Designing a minibinder against a Yersinia ECs1072 family phage-associated protein

The surface this binder covers spans the target's first helix, the loop and short strand that follow it, and two further helices. It mixes hydrophobic patches with exposed backbone and charged side chains. The target is an ECs1072 family phage-associated protein from Yersinia, possibly just one domain of it, and the binder has 67 residues.

Target sequence: MTNYQKLWVTILSKVRKARNLADVGLTDNFKEECAIRRAAQIFTLDVLLHEYRKSLDGTLVSLNGKNALLHKLMNKYHWTPEFINSMNLEHTFLALADELHLSNLSPEAQELLLRIDIPNPRVDFGDYLSTEWDPNIAELLLRTQPQ

Starting binder: QRIFDKIYLTEEELELLKKYLGDEAYYEALFYAYMANSRNSKDSKESREKLKRILEVLEILEEKEEQ

This is the structural model for those sequences.
């Protein structure tokens, strides 16, 4: 399995747990599609932040976890760290909407999301839970093997 | 029993996969189970076959431990 495939299943499993869905199998089809679409959003964010960390390779400042997001938004919008830290997941996606699309991912990540067949944008939970996203998982999984 | 439209993996099965077949098999089983529930019928069929083989191996190993 590739590191992108491991990341995908880890993100999807975390989203499903946050939404009180079964581990795998019988569940509401709408909620299952919502979970897949949410996992695709988080996967794209995590891959984007991973590439951002790599673009700053050699820095003496740790960009672990949410620090990559913090630095990216400070650099992009010149917002304060306090403001960015107060943002929920929804506002994070909106702030990065110009970058969170399939064409910005590496070929392997892009191929994986095309194979998954991401549900229609109208298929959505309608809200966001902070427990849906663990920014530390992607750093661990993508750093430990060749990209 | 399995649902015709969806593959069902219990948390117990997932833990046994990890215990007897290791982390790589655990990730593979999750991946194939999610893909088996895919709207793409070709990927769903292939993924069901691969997952079935993993679960058959698990069942054999589980039976050996119970004897």
């Amino acid at each position: 399995m590739t590191n992108y495939q491991k990341l995908w299943v880890t993100i999807l499993s975390k989203v499903r747990k946050a939404r009180n869905l079964a581990d795998v199998g019988l569940t509401d089809n709408f909620k299952e599609e919502c979970a897949i679409r949410r996992a695709a959003q988080i996967f794209t964010l995590d891959v984007l932040l991973h590439e951002y960390r790599k673009s700053l390779d050699g820095t003496l400042v740790s960009l672990n976890g949410k620090n990559a997001l913090l630095h990216k938004l400070m650099n992009k919008y010149h917002w304060t760290p306090e403001f960015i830290n107060s943002m929920n997941l929804e506002h994070t996606f909106l702030a990065l909407a110009d970058e969170l699309h399939l064409s910005n991912l590496s070929p392997e990540a892009q191929e994986l999301l095309l194979r998954i067949d991401i549900p229609n944008p109208r298929v959505d939970f309608g809200d966001y839970l902070s427990t849906e996203w663990d920014p530390n998982i992607a750093e661990l999984l993508l750093r430990t093997q060749p990209q | 029993q399995r649902i015709f439209d969806k593959i069902y993996l219990t948390e117990e099965e997932l833990e046994l996969l990890k215990k007897y077949l290791g982390d790589e098999a655990y990730y593979e089983a999750l991946f194939y189970a999610y893909m088996a529930n895919s709207r793409n019928s070709k990927d769903s069929k292939e993924s069901r076959e691969k997952l079935k083989r993993i679960l058959e191996v698990l069942e054999i190993l589980e039976e050996k431990e119970e004897q």

All structures and binding effects here are inferred by computation, not observed in experiments. Each variant is built on the running best and compared with it, and mutations are always in the binder.

1. Glutamate in place of Asp5, valine in place of Tyr8 and tryptophan in place of Tyr27 are together predicted to boost binding. On the binder's second helix, Trp27 keeps the tyrosine's contacts with target Met1 and Lys6 and also reaches Val9 and Thr10, so the larger ring plausibly helps. Val8 still rests on target Gly25 and Leu26, and position 5 makes no lasting contact either way. This becomes the running best.

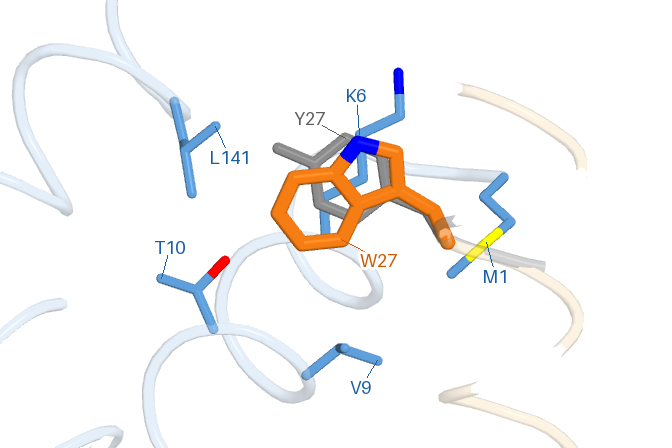
Tryptophan in place of Tyr27 near target Met1, Lys6, Val9 and Thr10, with the old side chain gray, the new one orange and target residues blue. These views use one predicted model apiece and draw its polar contacts as dashes; a bond that most other predictions lack is treated as absent in the text.

2. With aspartate in place of Glu28, tryptophan in place of Phe31 and serine in place of Asp43, predicted binding diminishes. Trp31 covers the same target residues as the phenylalanine: Met1, Gln5, Trp8, Val9 and Leu112. The shorter Asp28 hardly reaches target Met1, and Ser43 gives up the salt bridge to target Arg115, either of which could explain the decline.

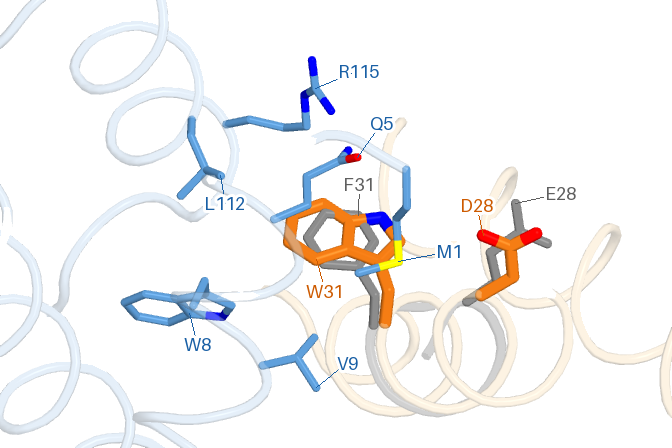
Tryptophan in place of Phe31 and aspartate in place of Glu28, with target Met1, Trp8, Val9 and Leu112.

3. Tyrosine in place of Ile7, tryptophan in place of Ser41 and tyrosine in place of Lys42 are predicted to diminish binding sharply. Trp41 gains packing against target Arg115, but Tyr42 loses a backbone hydrogen bond to it. Tyr7 stays peripheral, while its binder neighbours Lys6 and Leu9 lose contacts. The bulky rings may distort both binder loops.

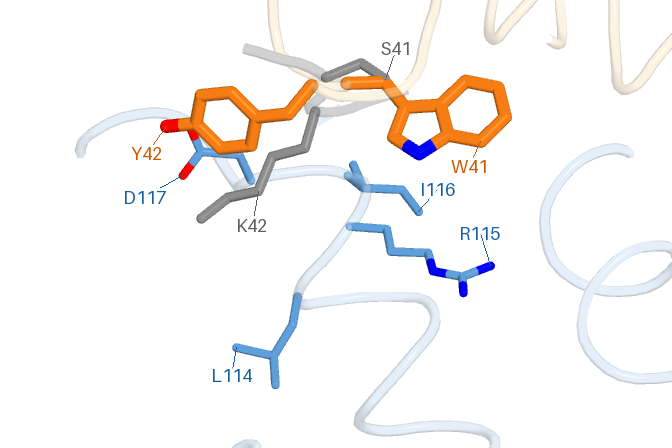
Tyrosine in place of Lys42 and tryptophan in place of Ser41, beside target Arg115 and Ile116.

4. A variant with glutamine in place of Phe31, phenylalanine in place of Tyr34 and tryptophan in place of Asp43 is predicted to diminish binding greatly. No reliable complex emerges, so only the old contacts offer clues. The mutations put a polar group on the hydrophobic patch, remove the hydroxyl that bonds to target Ser13, and take away the charge that pairs with target Arg115.

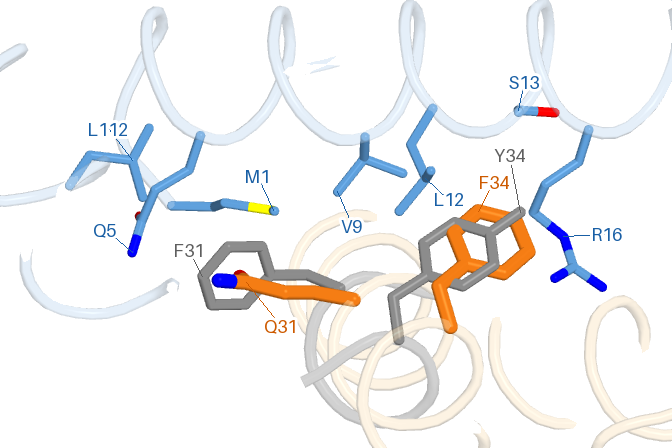
Phenylalanine in place of Tyr34 and glutamine in place of Phe31, with target Val9, Ser13 and Leu112.

5. Lysine in place of Phe4 accompanies glutamine in place of Phe31 and phenylalanine in place of Tyr34, and predicted binding diminishes steeply. The docking is again uncertain, even with Asp43 intact. Since Phe4 only grazed target Asn29, suspicion falls on the two shared helix mutations, though they cannot be separated.

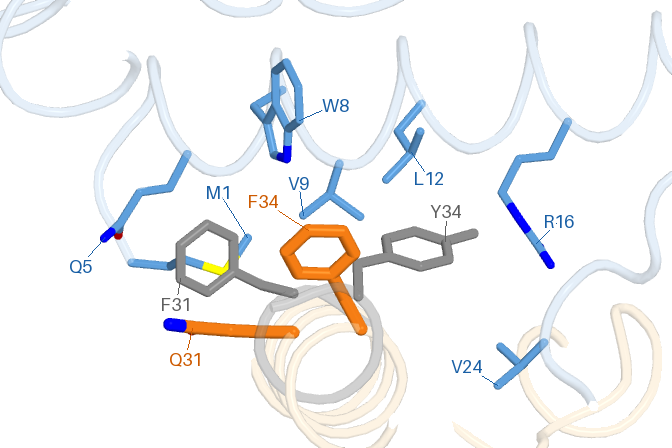
Phenylalanine in place of Tyr34 and glutamine in place of Phe31, near target Trp8, Leu12 and Arg16.

6. Leucine in place of Phe4, glutamate in place of Lys6 and aspartate in place of Glu28 are expected to diminish binding severely. The binder's Lys6 lay against target Gly25 and hydrogen-bonded to Thr27 and Asn29. Glu6 keeps none of this, perhaps because nearby target Glu32 repels it. Leu4 makes no lasting contact, and Asp28 again slips off target Met1.

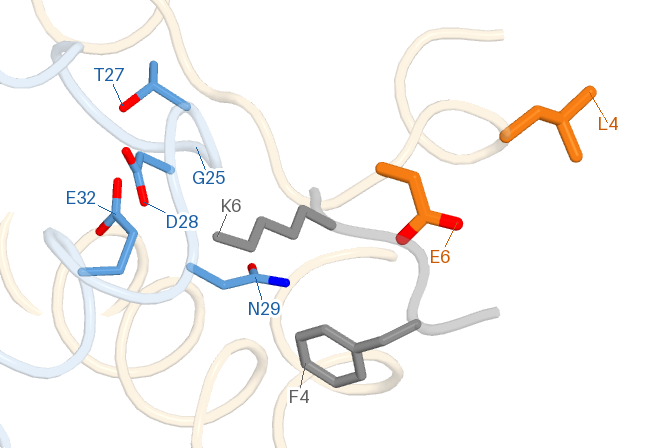
Glutamate in place of Lys6 and leucine in place of Phe4, facing target Gly25, Thr27, Asn29 and Glu32.

7. Putting tyrosine in place of Trp27, lysine in place of Leu30 and arginine in place of Lys42 is predicted to diminish binding greatly. Tyr27 surrenders target Val9 and Thr10, and Arg42 loses the backbone bond to target Arg115. Lys30 adds a hydrogen bond to target Ser13 and a salt bridge to Asp23, but these may not repay the cost of burying a charge beside target Val9 and Val24.

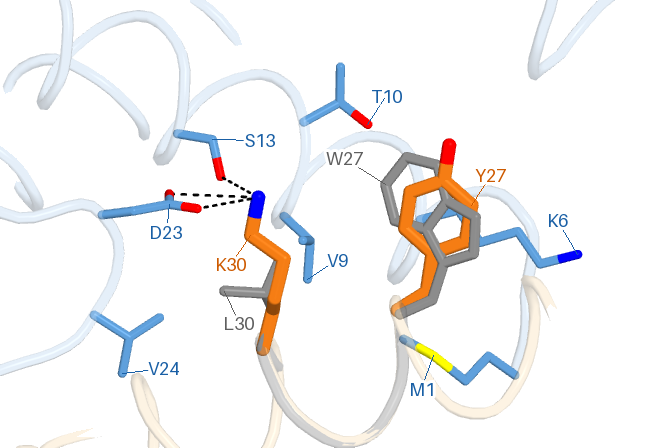
Tyrosine in place of Trp27 and lysine in place of Leu30, with target Val9, Thr10, Ser13 and Asp23.

8. For leucine in place of Tyr34, lysine in place of Arg39 and phenylalanine in place of Asn40, the prediction is greatly diminished binding. The binder finds no convincing placement. Tyr34 had bonded to target Ser13 and Asn40 to the backbone of target Asp117, and neither hydrophobic replacement has a side chain that can do so.

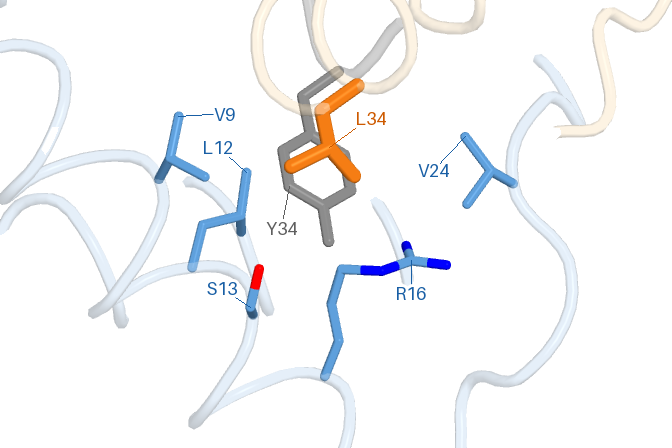
Leucine in place of Tyr34, with target Leu12, Ser13, Arg16 and Val24.

9. Leucine in place of Ile7, serine in place of Val8 and phenylalanine in place of Arg39 are predicted to diminish binding. The small, polar Ser8 keeps target Gly25 but loses Leu26, and the binder's Leu9 comes off target Val24. Leu7 remains marginal and Phe39 touches target Asn29 as the arginine did, so thinner hydrophobic packing is the likelier cause.

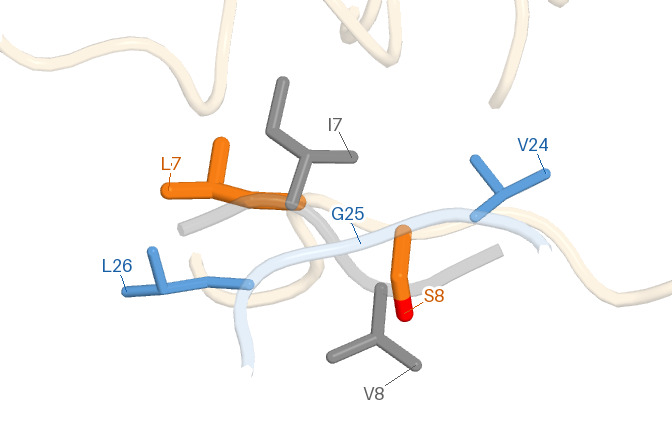
Serine in place of Val8 and leucine in place of Ile7, beside target Val24, Gly25 and Leu26.

10. With lysine in place of Glu28, arginine in place of Asn40 and arginine in place of Asp43, modelled binding diminishes sharply. Lys28 still touches target Met1, and Arg40 adds a salt bridge to target Asp117. Arg43, however, turns an attraction to target Arg115 into a meeting of like charges, and the binder's Lys42 loses its backbone bond there. That repulsion is a plausible cause.

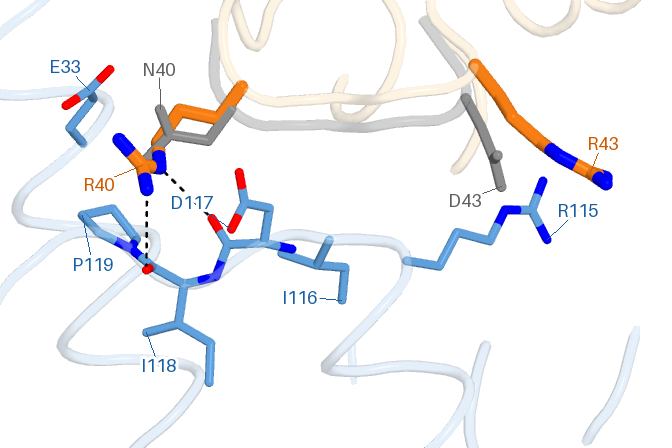
Arginine in place of both Asn40 and Asp43, with target Glu33, Arg115 and Asp117.

11. Serine in place of Glu24, lysine in place of Glu28 and glutamate in place of Leu30 are predicted to diminish binding heavily. The modelled complex is unreliable. Glu24 had held the backbone of target Met1 and paired with target Lys6, which serine is probably too short to do. Glu30 also puts a charge where leucine met target Val9.

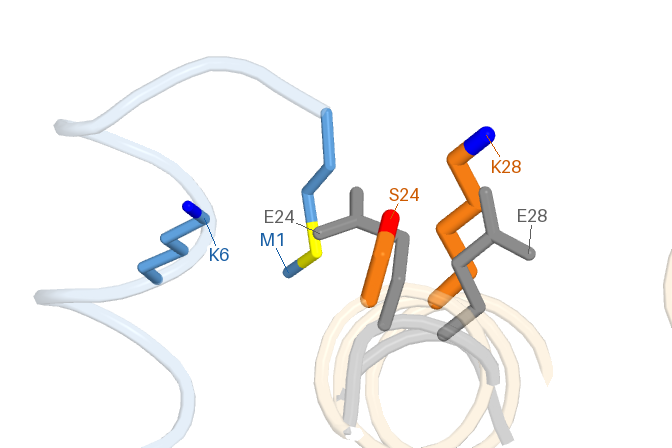
Serine in place of Glu24 and lysine in place of Glu28, near target Met1 and Lys6.

12. A variant with glutamine in place of Glu24, alanine in place of Glu28 and glutamine in place of Asn40 is predicted to diminish binding greatly. Gln24 loses both of the glutamate's polar links despite its similar size, suggesting that the charge matters. Ala28 scarcely meets target Met1. Gln40 still touches target Asp117, but without the hydrogen bond or the Pro119 contact.

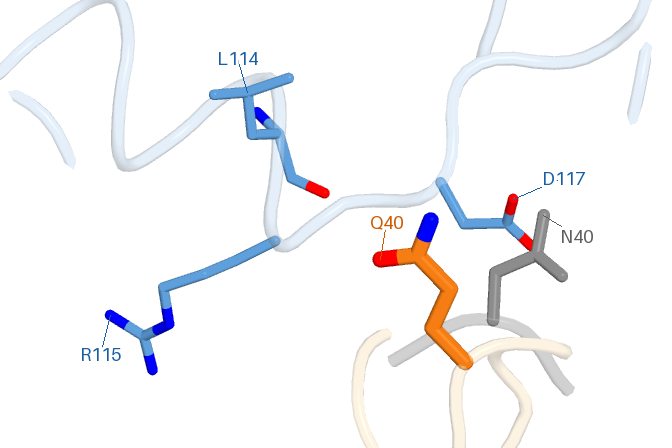
Glutamine in place of Asn40, with the old binder overlaid on the new pose, near target Arg115 and Asp117.

13. Serine in place of Gln1, asparagine in place of Ser38 and arginine in place of Asn40 are predicted to boost binding. Position 1 stays clear of the target. Where serine made only glancing contact, Asn38 rests on target Ile36 and bonds to the Ile116 backbone. Arg40 keeps the asparagine's contacts and adds a salt bridge to target Asp117 and a bond to the Ile118 backbone. The binder's Ser41 also bonds to the backbone of target Arg115. This polar network apparently outweighs a few losses, including Tyr34's bond to target Ser13, and the variant becomes the running best.

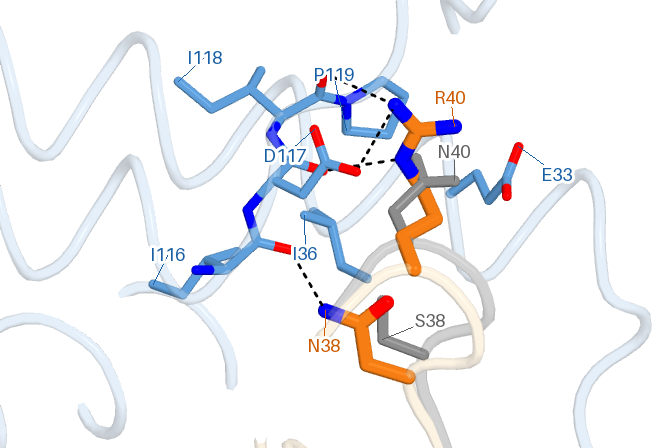
Arginine in place of Asn40 and asparagine in place of Ser38, with target Ile36, Ile116, Asp117 and Ile118.

14. Predicted binding diminishes steeply with leucine in place of Phe31, isoleucine in place of Ser41 and histidine in place of Asp43. There is no dependable bound structure. Leucine may underfill the patch that the ring covered, while the other two mutations threaten the hydrogen bond and salt bridge to target Arg115.

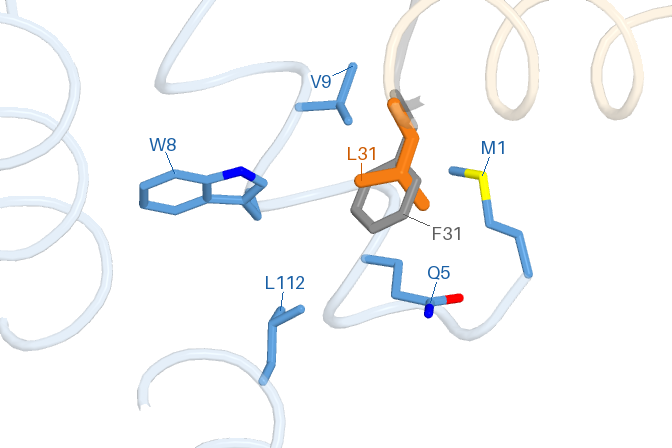
Leucine in place of Phe31, with target Met1, Gln5, Trp8, Val9 and Leu112.

15. Tyrosine in place of Glu28, methionine in place of Arg39 and glutamate in place of Ser41 are expected to diminish binding greatly. The binder's position becomes uncertain. Glu28 had touched target Met1, Ser41 had bonded to the backbone of target Arg115, and Arg39 was peripheral. These modest contacts do not readily explain so large a loss.

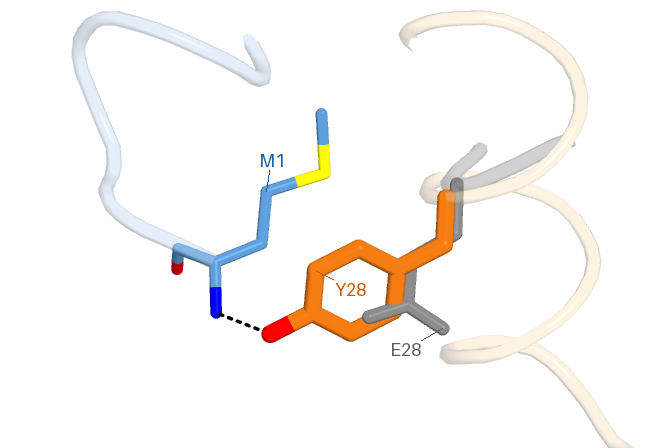
Tyrosine in place of Glu28, beside target Met1.

16. Combining glutamine in place of Lys6, phenylalanine in place of Leu30 and glutamate in place of Phe31 is predicted to diminish binding severely. No trustworthy docking results. Glu31 would bring a charge onto the hydrophobic patch, Phe30 may crowd target Val9, and Gln6 cannot keep the lysine's salt bridge to target Glu32.

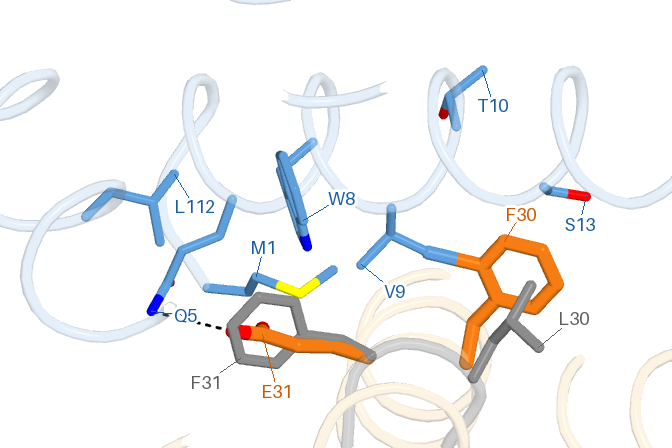
Glutamate in place of Phe31 and phenylalanine in place of Leu30, with target Trp8, Val9 and Leu112.

17. With phenylalanine in place of Leu9, glutamate in place of Arg39 and phenylalanine in place of Lys42, computed binding diminishes greatly. The complex is poorly defined. Leu9 had packed against target Val24 and shared a backbone hydrogen bond with it, which a larger ring might disturb. The other two residues made little contact, so the cause remains unclear.

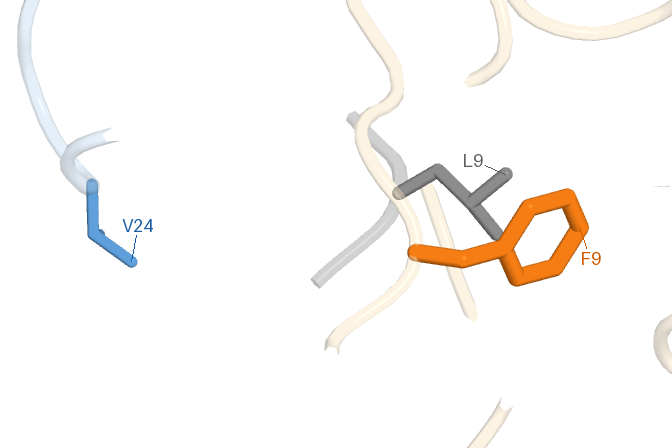
Phenylalanine in place of Leu9, next to target Val24.

18. Tyrosine in place of Ile3, arginine in place of Lys6 and glutamine in place of Tyr34 are predicted to boost binding. The binder shifts, and Tyr3 meets target Asp28, which the isoleucine did not. Arg6 keeps the salt bridge to target Glu32 and gains a backbone bond to Gly25, despite lying near the like-charged Arg16. Gln34 covers less surface than the tyrosine but bonds to target Ser13 and the Val9 backbone. The binder's Arg2 gains a salt bridge to target Asp28 and a backbone bond to Asn29, while its Val8 and Leu9 lose contacts. Closer pairing along the target's strand may explain the gain, and this becomes the running best.

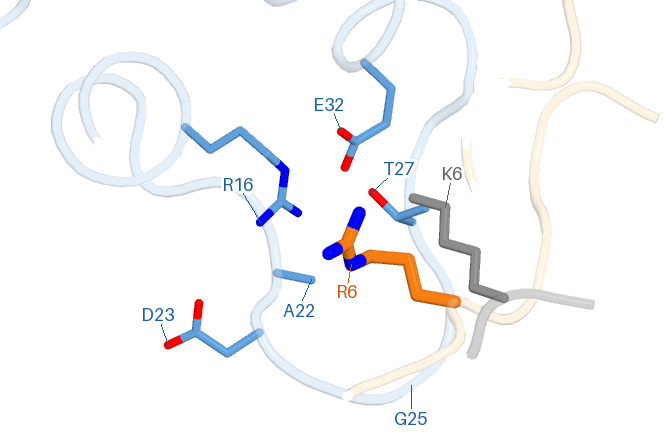
Arginine in place of Lys6, with the old binder overlaid on the new pose, near target Arg16, Gly25, Thr27 and Glu32.

19. Lysine in place of Arg2, alanine in place of Leu30 and isoleucine in place of Tyr32 are predicted to diminish binding sharply. No credible arrangement is found. Lysine keeps the charge but may not reproduce arginine's fit against target Asp28 and Phe30, and alanine probably leaves a gap at target Val9. Tyr32 had no lasting target contact, so any effect there would be indirect.

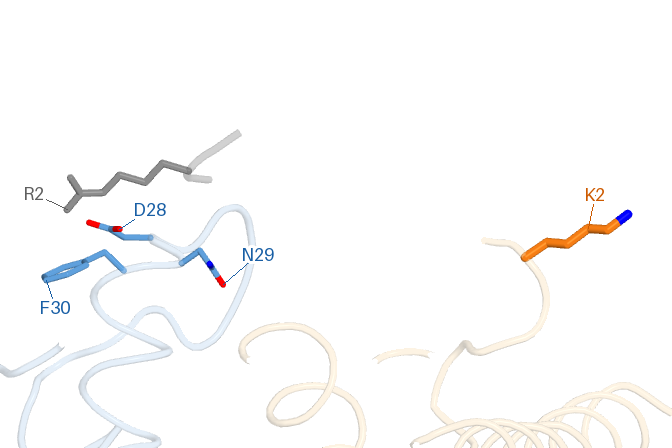
Lysine in place of Arg2, with the variant overlaid on the earlier pose, near target Asp28, Asn29 and Phe30.

The best design overall is variant 18, which carries forward the mutations of variants 1 and 13. It has a confidently modelled interface and is predicted to bind far better than the starting design.

Final binder: SRYFERIVLTEEELELLKKYLGDEAYWEALFYAQMANNRRSKDSKESREKLKRILEVLEILEEKEEQ

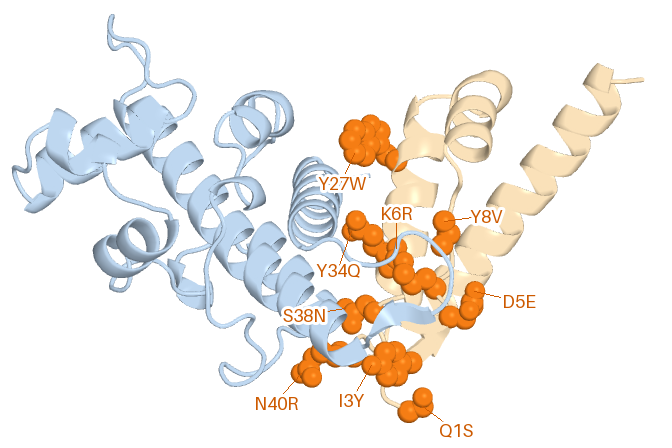
The whole final complex, with the target pale blue, the binder pale orange and side chains that differ from the start as orange spheres.

Because the mutations came in threes, individual preferences remain inferences. Against the target's first helix, the predictions favor a hydrophobic face of binder Trp27, Leu30 and Phe31, all meeting target Val9. Binder Glu24 and Glu28 border it at target Met1, with Glu24 also pairing with target Lys6. Binder position 34 appears to suit a side chain that can hydrogen-bond, and it needs no ring.

Along the target's strand, the predictions favor backbone pairing through binder positions 2, 4 and 6, with Arg2 and Arg6 matching target Asp28 and Glu32. At the far patch they favor binder Asn38 and Ser41 bonding to exposed backbone, Arg40 between target Glu33 and Asp117, and Asp43 opposite target Arg115.

They argue against polar or smaller side chains at binder positions 30 and 31, an acid at 6, loss of the acids at 24, 28 and 43, and bulky hydrophobic residues at 40 to 42.